Student: The target is a bacterial DUF1801 domain-containing protein: MAMKKSVESVSDYISAAPAWARPILRELRRVIRTAAPKAKESISYQMPYYALDGRVAYFGAYQAHCSFHWISSEDKREFSNVLAKARVVGSTLQIPKGEKVPTTLIRRIVQAHVRRNLAKKKK

The starting minibinder is: MTVEEIKDANLTPEELGEAVVDYLEENGMSEKEARRLVRRFKKMPIETMFSELYKLEEYFEAQ

The predicted pose of the binder on its target:
């Protein structure tokens, strides 16, 4: 289904993305869905979005990179050594055109977001 | 709240929209103008919205 003005699903978003970005976006989607199988998938702020008891992740494609949002202050404390080796600009994990998705890191971050969301809900 | 604190606060999309309205009002924008700007922000990628918010924050701090 082609959307004229905006995309309404993550599938449509990925299909509309530049060809170089599609495998990166598919891998991001797969990792997030595997790490957080109960998360709801939707489009929010014109980007793929995942929620489970709160925010889990956004991702998207730009001109020269794909992005995973957000690397929180708590993520920076918990994953400091691994994040030091990743391309983190501000609170965004960037995956430049032609580079591999850091699948293990993203899985761990998603799992941490889910864990923290659940802990906040119980309080 | 600073813009960075809003981003770090783990807000749902609805809560984020309201937090941005509050932030803009705290910095002198009318409620009508703030809600209009947030409606525009919801039509752009979230990273782009935060880029715009950081620019506005810098502007407000320079006043």
């Amino acid at each position: 289904m082609a959307m004229k003005k905006s995309v309404e699903s993550v599938s449509d978003y990925i299909s509309a993305a530049p060809a170089w970005a599609r495998p990166i976006l598919r891998e991001l989607r797969r990792v997030i869905r595997t790490a957080a199988p109960k998360a709801k998938e939707s489009i929010s702020y014109q980007m793929p979005y995942y929620a489970l008891d709160g925010r889990v992740a956004y991702f998207g494609a730009y001109q020269a990179h794909c992005s995973f949002h957000w690397i929180s202050s708590e993520d920076k404390r918990e994953f400091s050594n691994v994040l030091a080796k990743a391309r983190v600009v501000g609170s965004t994990l960037q995956i430049p055109k032609g580079e591999k998705v850091p699948t293990t890191l993203i899985r761990r971050i998603v799992q941490a977001h889910v864990r923290r969301n659940l802990a906040k809900k119980k309080k | 709240m600073t813009v960075e604190e809003i981003k770090d606060a783990n807000l749902t999309p609805e809560e984020l929209g309201e937090a941005v309205v509050d932030y803009l009002e705290e910095n002198g924008m009318s409620e009508k103008e703030a809600r209009r700007l947030v409606r525009r922000f919801k039509k752009m990628p979230i990273e782009t919205m935060f880029s715009e918010l950081y620019k506005l924050e810098e502007y407000f701090e320079a006043q």

Tutor: All structures and binding changes here come from computational prediction rather than measurement.

Student: The first round is L16->F. The binder's L16, in helix 2, rests against target Y45. Will the mutation let the binder engage the target more strongly?

Tutor: No, less strongly, by prediction. F16 lies against target W70 instead, and binder P45 loses its packing with target M47. The larger ring may disturb the fit nearby.

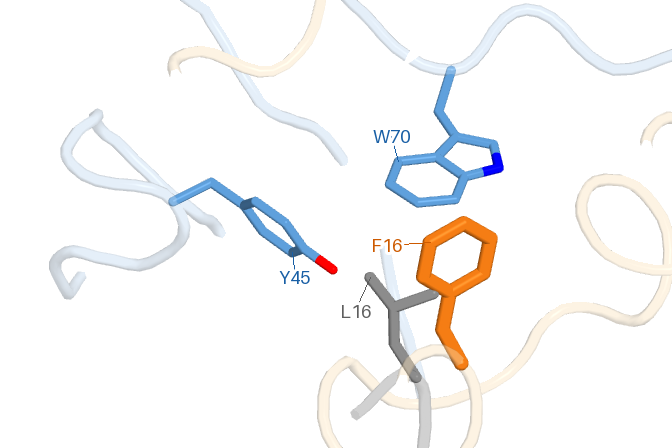
L16->F beside target Y45 and W70, with the old side chain gray, the new one orange and target residues blue. The close-ups each come from a single predicted structure, whose polar contacts are dashed; some don't hold up in repeat predictions, and the text doesn't count them.

Student: Binder G17, also in helix 2, only grazes target Y45. I claim G17->Q binds better than the parent sequence. Agree or disagree?

Tutor: Agree, it is predicted to bind better, and Q17 is carried forward. It still only grazes Y45, so contacts don't explain the gain. Glutamine favors helices more than glycine does and may steady this one.

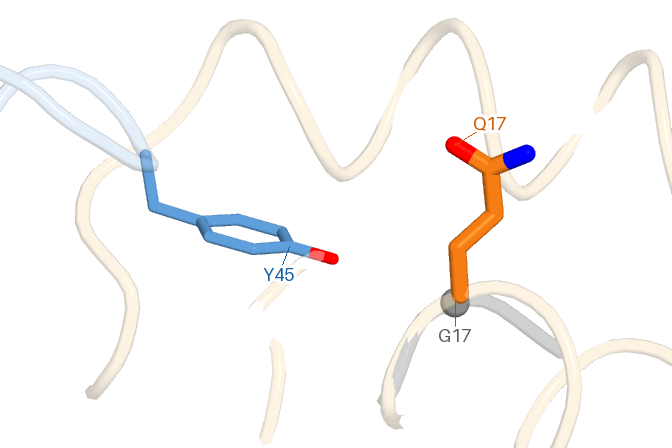
G17->Q near target Y45.

Student: Next come K7->N, N10->A and M44->L together. K7, in helix 1, packs against target W70 and has a backbone hydrogen bond to target R55. Of the two loop residues, N10 hydrogen-bonds to target R55 and N117, and M44 skims target Y45 and Q46. What is the expected outcome?

Tutor: Probably improved binding, and all three join the parent sequence. N7 keeps the packing and hydrogen-bonds to target W70 and S91. A10 gives up the asparagine's bonds, L44 remains peripheral, and binder D8 settles against target S73. The short polar N7 may suit its neighbors, but no single mutation can take the credit.

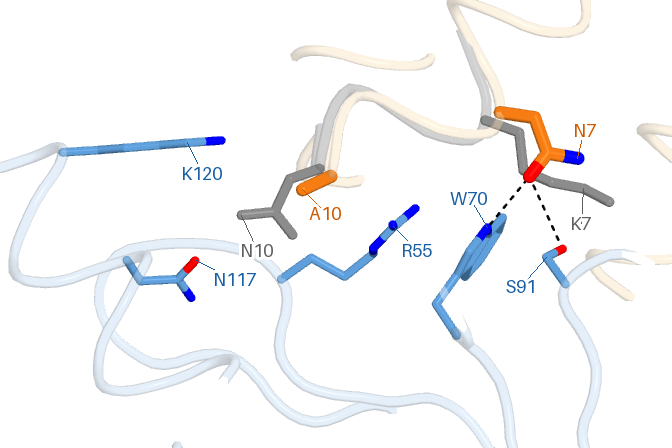
K7->N and N10->A among target R55, W70, S91, N117 and K120.

Student: Binder D8, in helix 1, hydrogen-bonds to the backbone and side chain of target S73. Will D8->N strengthen engagement?

Tutor: No, predicted binding is far weaker. N8 loses those bonds and merely brushes target R55, S73 and S91. The shapes are similar, so the site likely needs aspartate's charged oxygens as hydrogen-bond acceptors.

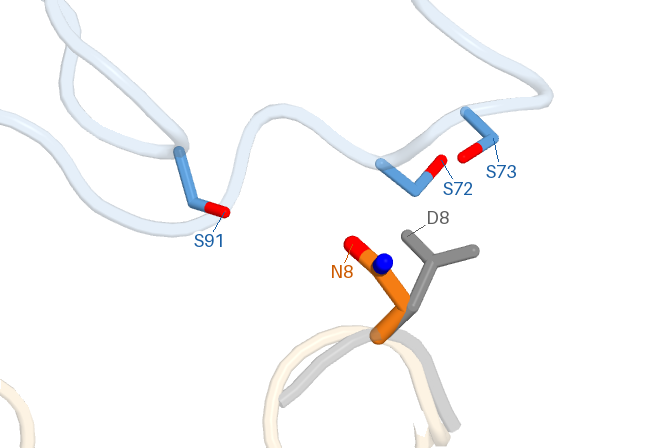
D8->N near target S72, S73 and S91.

Student: Binder I46, in helix 4, nestles among target Y45, M47, Y58, H69 and W70. Suppose I claim I46->M is the better binder.

Tutor: Disagree; it is modelled as much worse, with no reliable placement on the target. Methionine is also hydrophobic, so this largely aromatic pocket may need isoleucine's compact, branched shape.

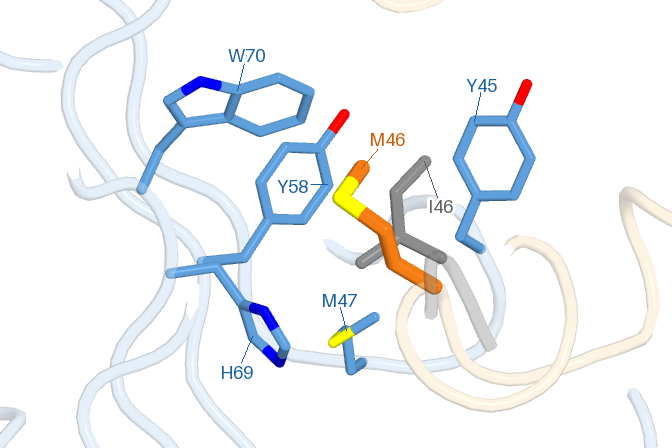
I46->M amid target Y45, M47, Y58, H69 and W70.

Student: Binder K42, in helix 3, lies against target Y45. What should I expect from K42->E?

Tutor: Probably diminished binding. E42 still packs there, so the cost may come from charge: an aromatic face generally welcomes a cation more than a carboxylate.

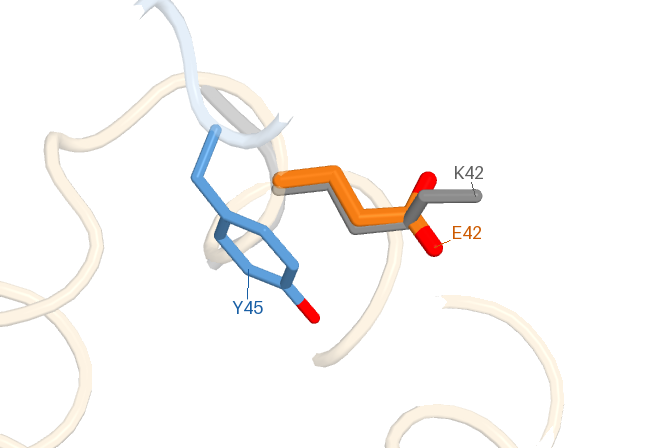
K42->E beside target Y45.

Student: Back at I46, in the pocket around target Y58 and W70, will I46->Y give a stronger hold?

Tutor: No, a far weaker one is predicted, and the binder's position becomes uncertain. Tyrosine is plausibly too bulky for the space.

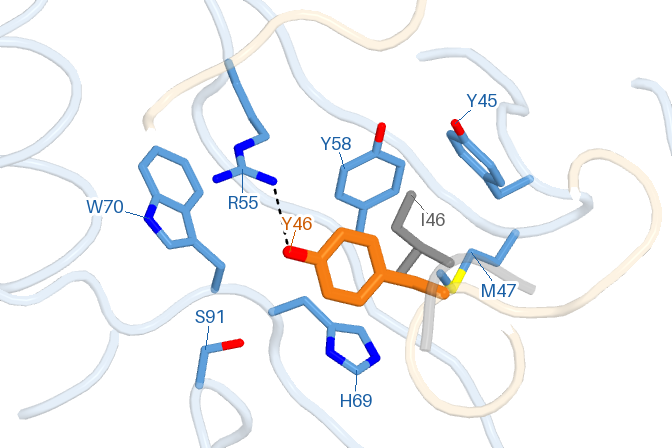
I46->Y with target Y45, M47, Y58, H69 and W70 among its neighbors.

Student: I46->G removes the side chain from that pocket altogether. Do you agree that it beats the parent sequence?

Tutor: Disagree; computed binding is far worse. G46 makes a backbone hydrogen bond to target W70, but the pocket packing disappears, as does that of binder N7 on W70 and binder P45 on target M47. New contacts from helix 1 apparently cannot offset an empty pocket.

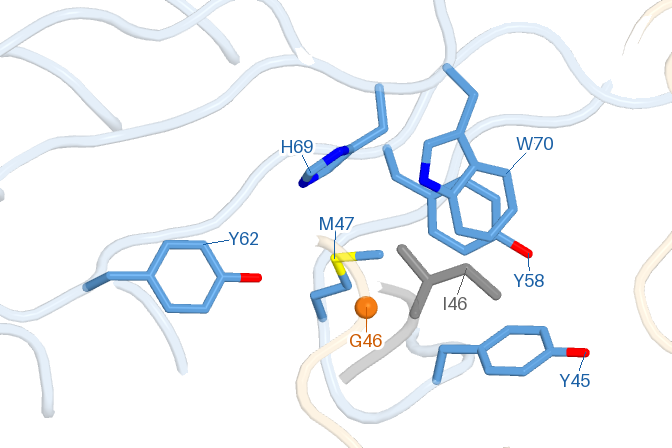
I46->G amid target Y45, M47, Y58, Y62, H69 and W70.

Student: Binder F41, in helix 3, has only marginal contact with target Y45. What is the expected outcome of F41->L?

Tutor: Probably much diminished binding. L41 is just as marginal, so the contacts offer no explanation. The ring may support the binder's own fold.

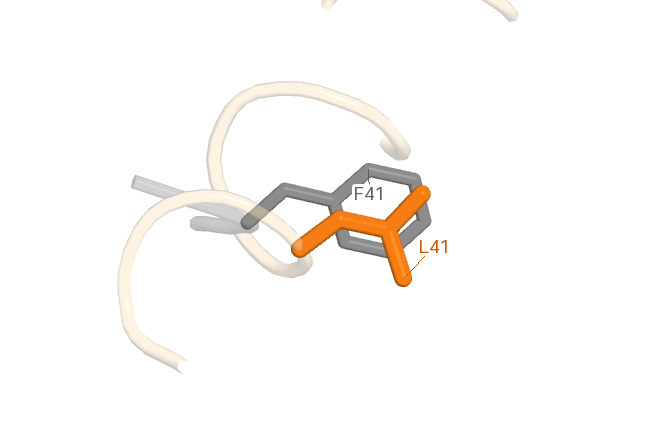
F41->L, with no target residue close enough to draw.

Student: This round combines A10->M, L11->H and F50->M. In the loop, A10 brushes target R55 and K120, and L11 brushes R55. F50, in helix 4, packs against target W70. Will engagement be stronger?

Tutor: No, far weaker in the prediction, which finds no dependable arrangement. Crowding the loop or losing the aromatic partner of W70 could be responsible, but these effects can't be separated.

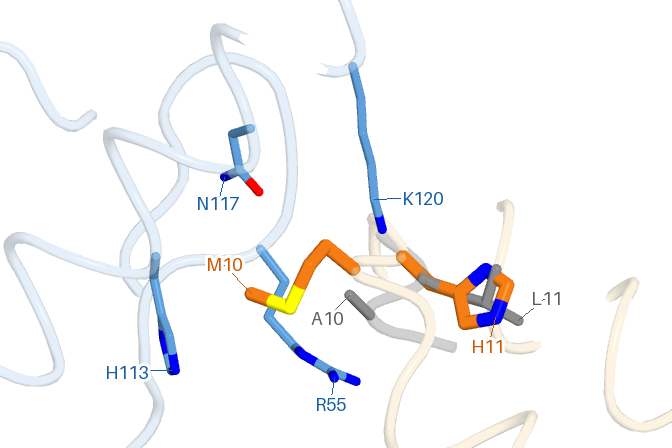
A10->M and L11->H near target R55, H113, N117 and K120.

Student: Binder P13, in helix 2, sits against target Y49. My claim is that P13->L binds better.

Tutor: Disagree; it is predicted to bind far worse, without a trustworthy docking position. Proline's compact ring may both fit the tyrosine and help start the helix.

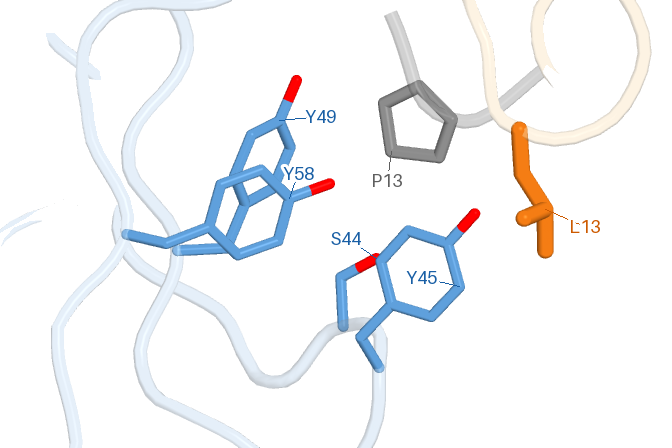
P13->L near target S44, Y45, Y49 and Y58.

Student: What do you expect from I46->A, which puts a methyl group where isoleucine meets target Y45, M47, Y58, H69 and W70?

Tutor: Probably a large loss of binding, and no convincing complex emerges. Smaller, larger and more flexible replacements all fare badly, suggesting a close match to isoleucine.

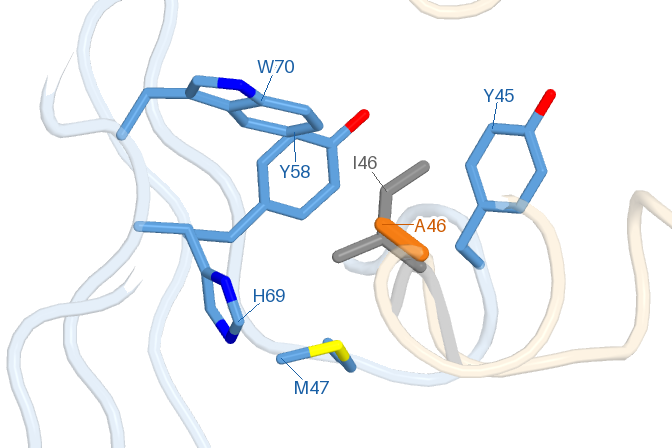
I46->A laid onto the earlier design's pose, with target Y45, M47, Y58, H69 and W70.

Student: Binder M49, in helix 4, packs against target Y45. Will M49->K bind more strongly?

Tutor: No, much less strongly, as modelled. The binder sits differently, and K49 keeps no consistent contact with the target. A charge is probably unwelcome in this hydrophobic spot.

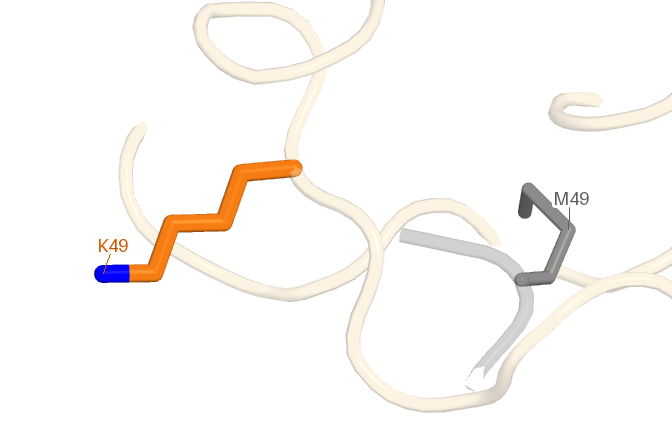
M49->K with the old binder laid onto the new pose and no target residue close enough to draw.

Student: Binder K43, in helix 3, lightly touches target Q46. I claim K43->E improves on the parent sequence.

Tutor: Disagree; the prediction is far worse. E43 makes only faint contact with target K4 and Q46, which doesn't account for the drop. Both charge reversals in this helix lose ground, so its positive charge may matter.

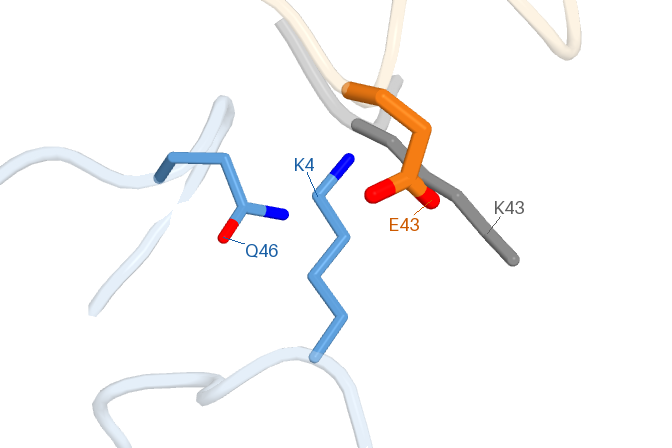
K43->E near target K4 and Q46.

Student: Now take P13->V, L44->M and F50->T together. P13 rests on target Y49, L44 skims target Y45 and Q46, and F50 meets target W70. What is the likely outcome?

Tutor: Probably greatly diminished binding, with no reliable placement. Two ring-to-ring contacts are altered at once, and the earlier proline result makes P13->V a suspect, though nothing isolates it.

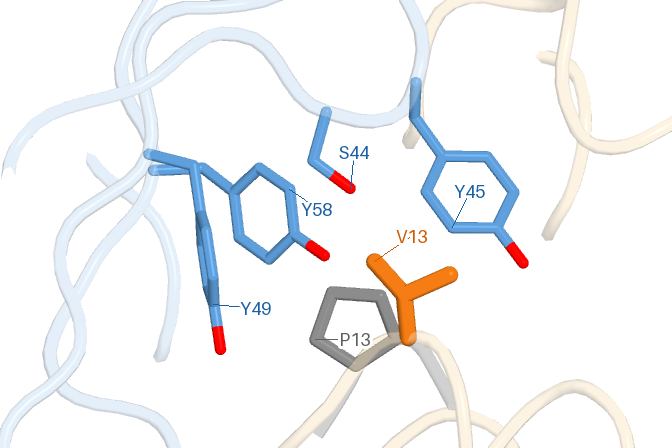
P13->V laid onto the earlier design's pose, near target S44, Y45, Y49 and Y58.

Student: The binder's loop residue P45 leans on target M47. Will P45->Y strengthen engagement?

Tutor: No, predicted binding is about as strong, so proline stays. The new tyrosine hydrogen-bonds to target Y13 and packs against target Y13, Q46, M47 and Y62, while binder K42 gains a backbone bond to Q46. Losing proline's rigidity may cancel the benefit of these contacts.

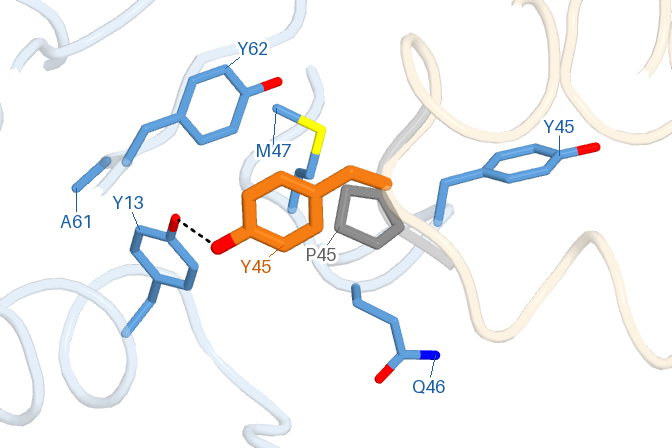
P45->Y among target Y13, Q46, M47 and Y62.

Student: Returning to M49 and its packing against target Y45, I claim M49->S is the better binder.

Tutor: Disagree; it is expected to bind far worse, and its position on the target is unresolved. Together with the lysine result, this suggests a need for a sizeable nonpolar side chain.

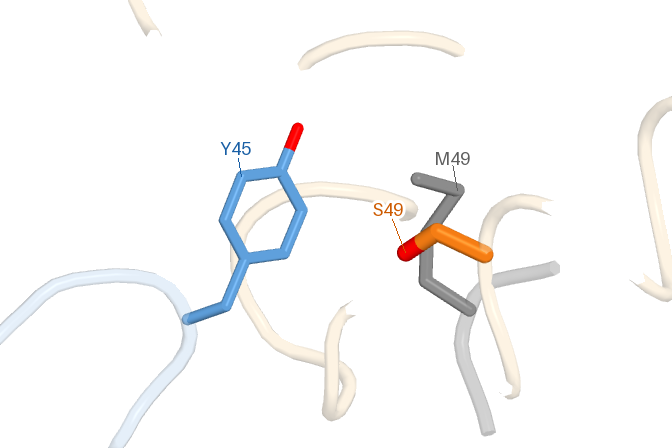
M49->S beside target Y45.

Student: Binder A10 sits in the loop at the fringe of target R55 and K120. What is the expected outcome of A10->D?

Tutor: Probably much diminished binding. D10 forms salt bridges with both residues, and binder A9 and E47 gain hydrogen bonds. However, D8 loses its bonds to target S73, and N7 its packing on target W70. The new pairing may pull helix 1 from more valuable contacts.

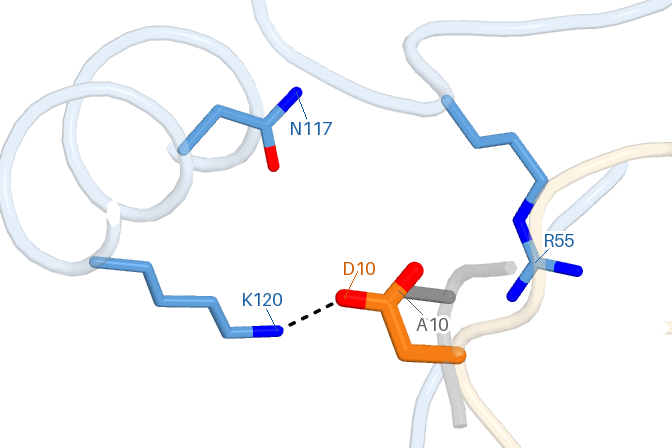
A10->D near target R55, N117 and K120.

Student: Binder E47, in helix 4, hydrogen-bonds to target Y62 and packs against target H69 and T92. Will E47->D let the binder engage more strongly?

Tutor: Yes, more strongly, by prediction, and D47 is kept. It retains the Y62 bond and packs against target Y62, H69 and W70. The shorter side chain may hold its carboxylate more snugly among these rings.

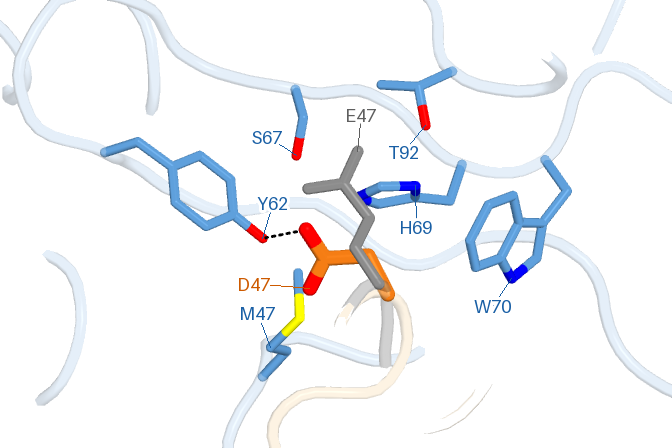
E47->D near target Y62, H69, W70 and T92.

Student: Which design is best overall?

Tutor: The one carrying K7->N, N10->A, G17->Q, M44->L and E47->D, which has a confidently modelled interface and is predicted to bind far better than the start: MTVEEINDAALTPEELQEAVVDYLEENGMSEKEARRLVRRFKKLPIDTMFSELYKLEEYFEAQ

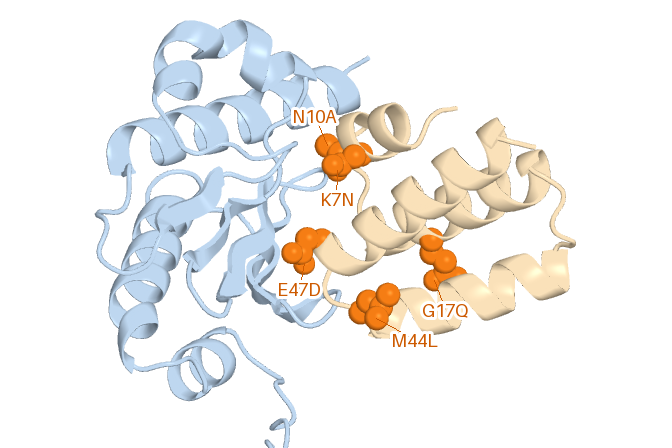
The final complex, with the target pale blue, the binder pale orange and side chains that differ from the start as orange spheres.

Student: What does this target want from a binder?

Tutor: The predictions favor close-fitting nonpolar side chains against its aromatic surface. Binder I46 fills the pocket of target Y45, M47, Y58 and W70. Around it, L16 and M49 cover target Y45, and P13 meets target Y49. F50 lies on W70, though it is never changed alone.

For polar contacts, they favor aspartate at binder position 8 for target S73 and at 47 for target Y62. N7 and a small A10 suit the region around target R55, with the caveat that they arrive together with L44. Q17 and F41 seem to help indirectly, and position 45 accepts proline or tyrosine.

They argue against resizing I46, enlarging L16, replacing P13, making position 49 polar or turning K42 or K43 acidic. Above all, they disfavor new contacts, even salt bridges, that come at the expense of the pocket packing or the hydrogen bonds to target S73.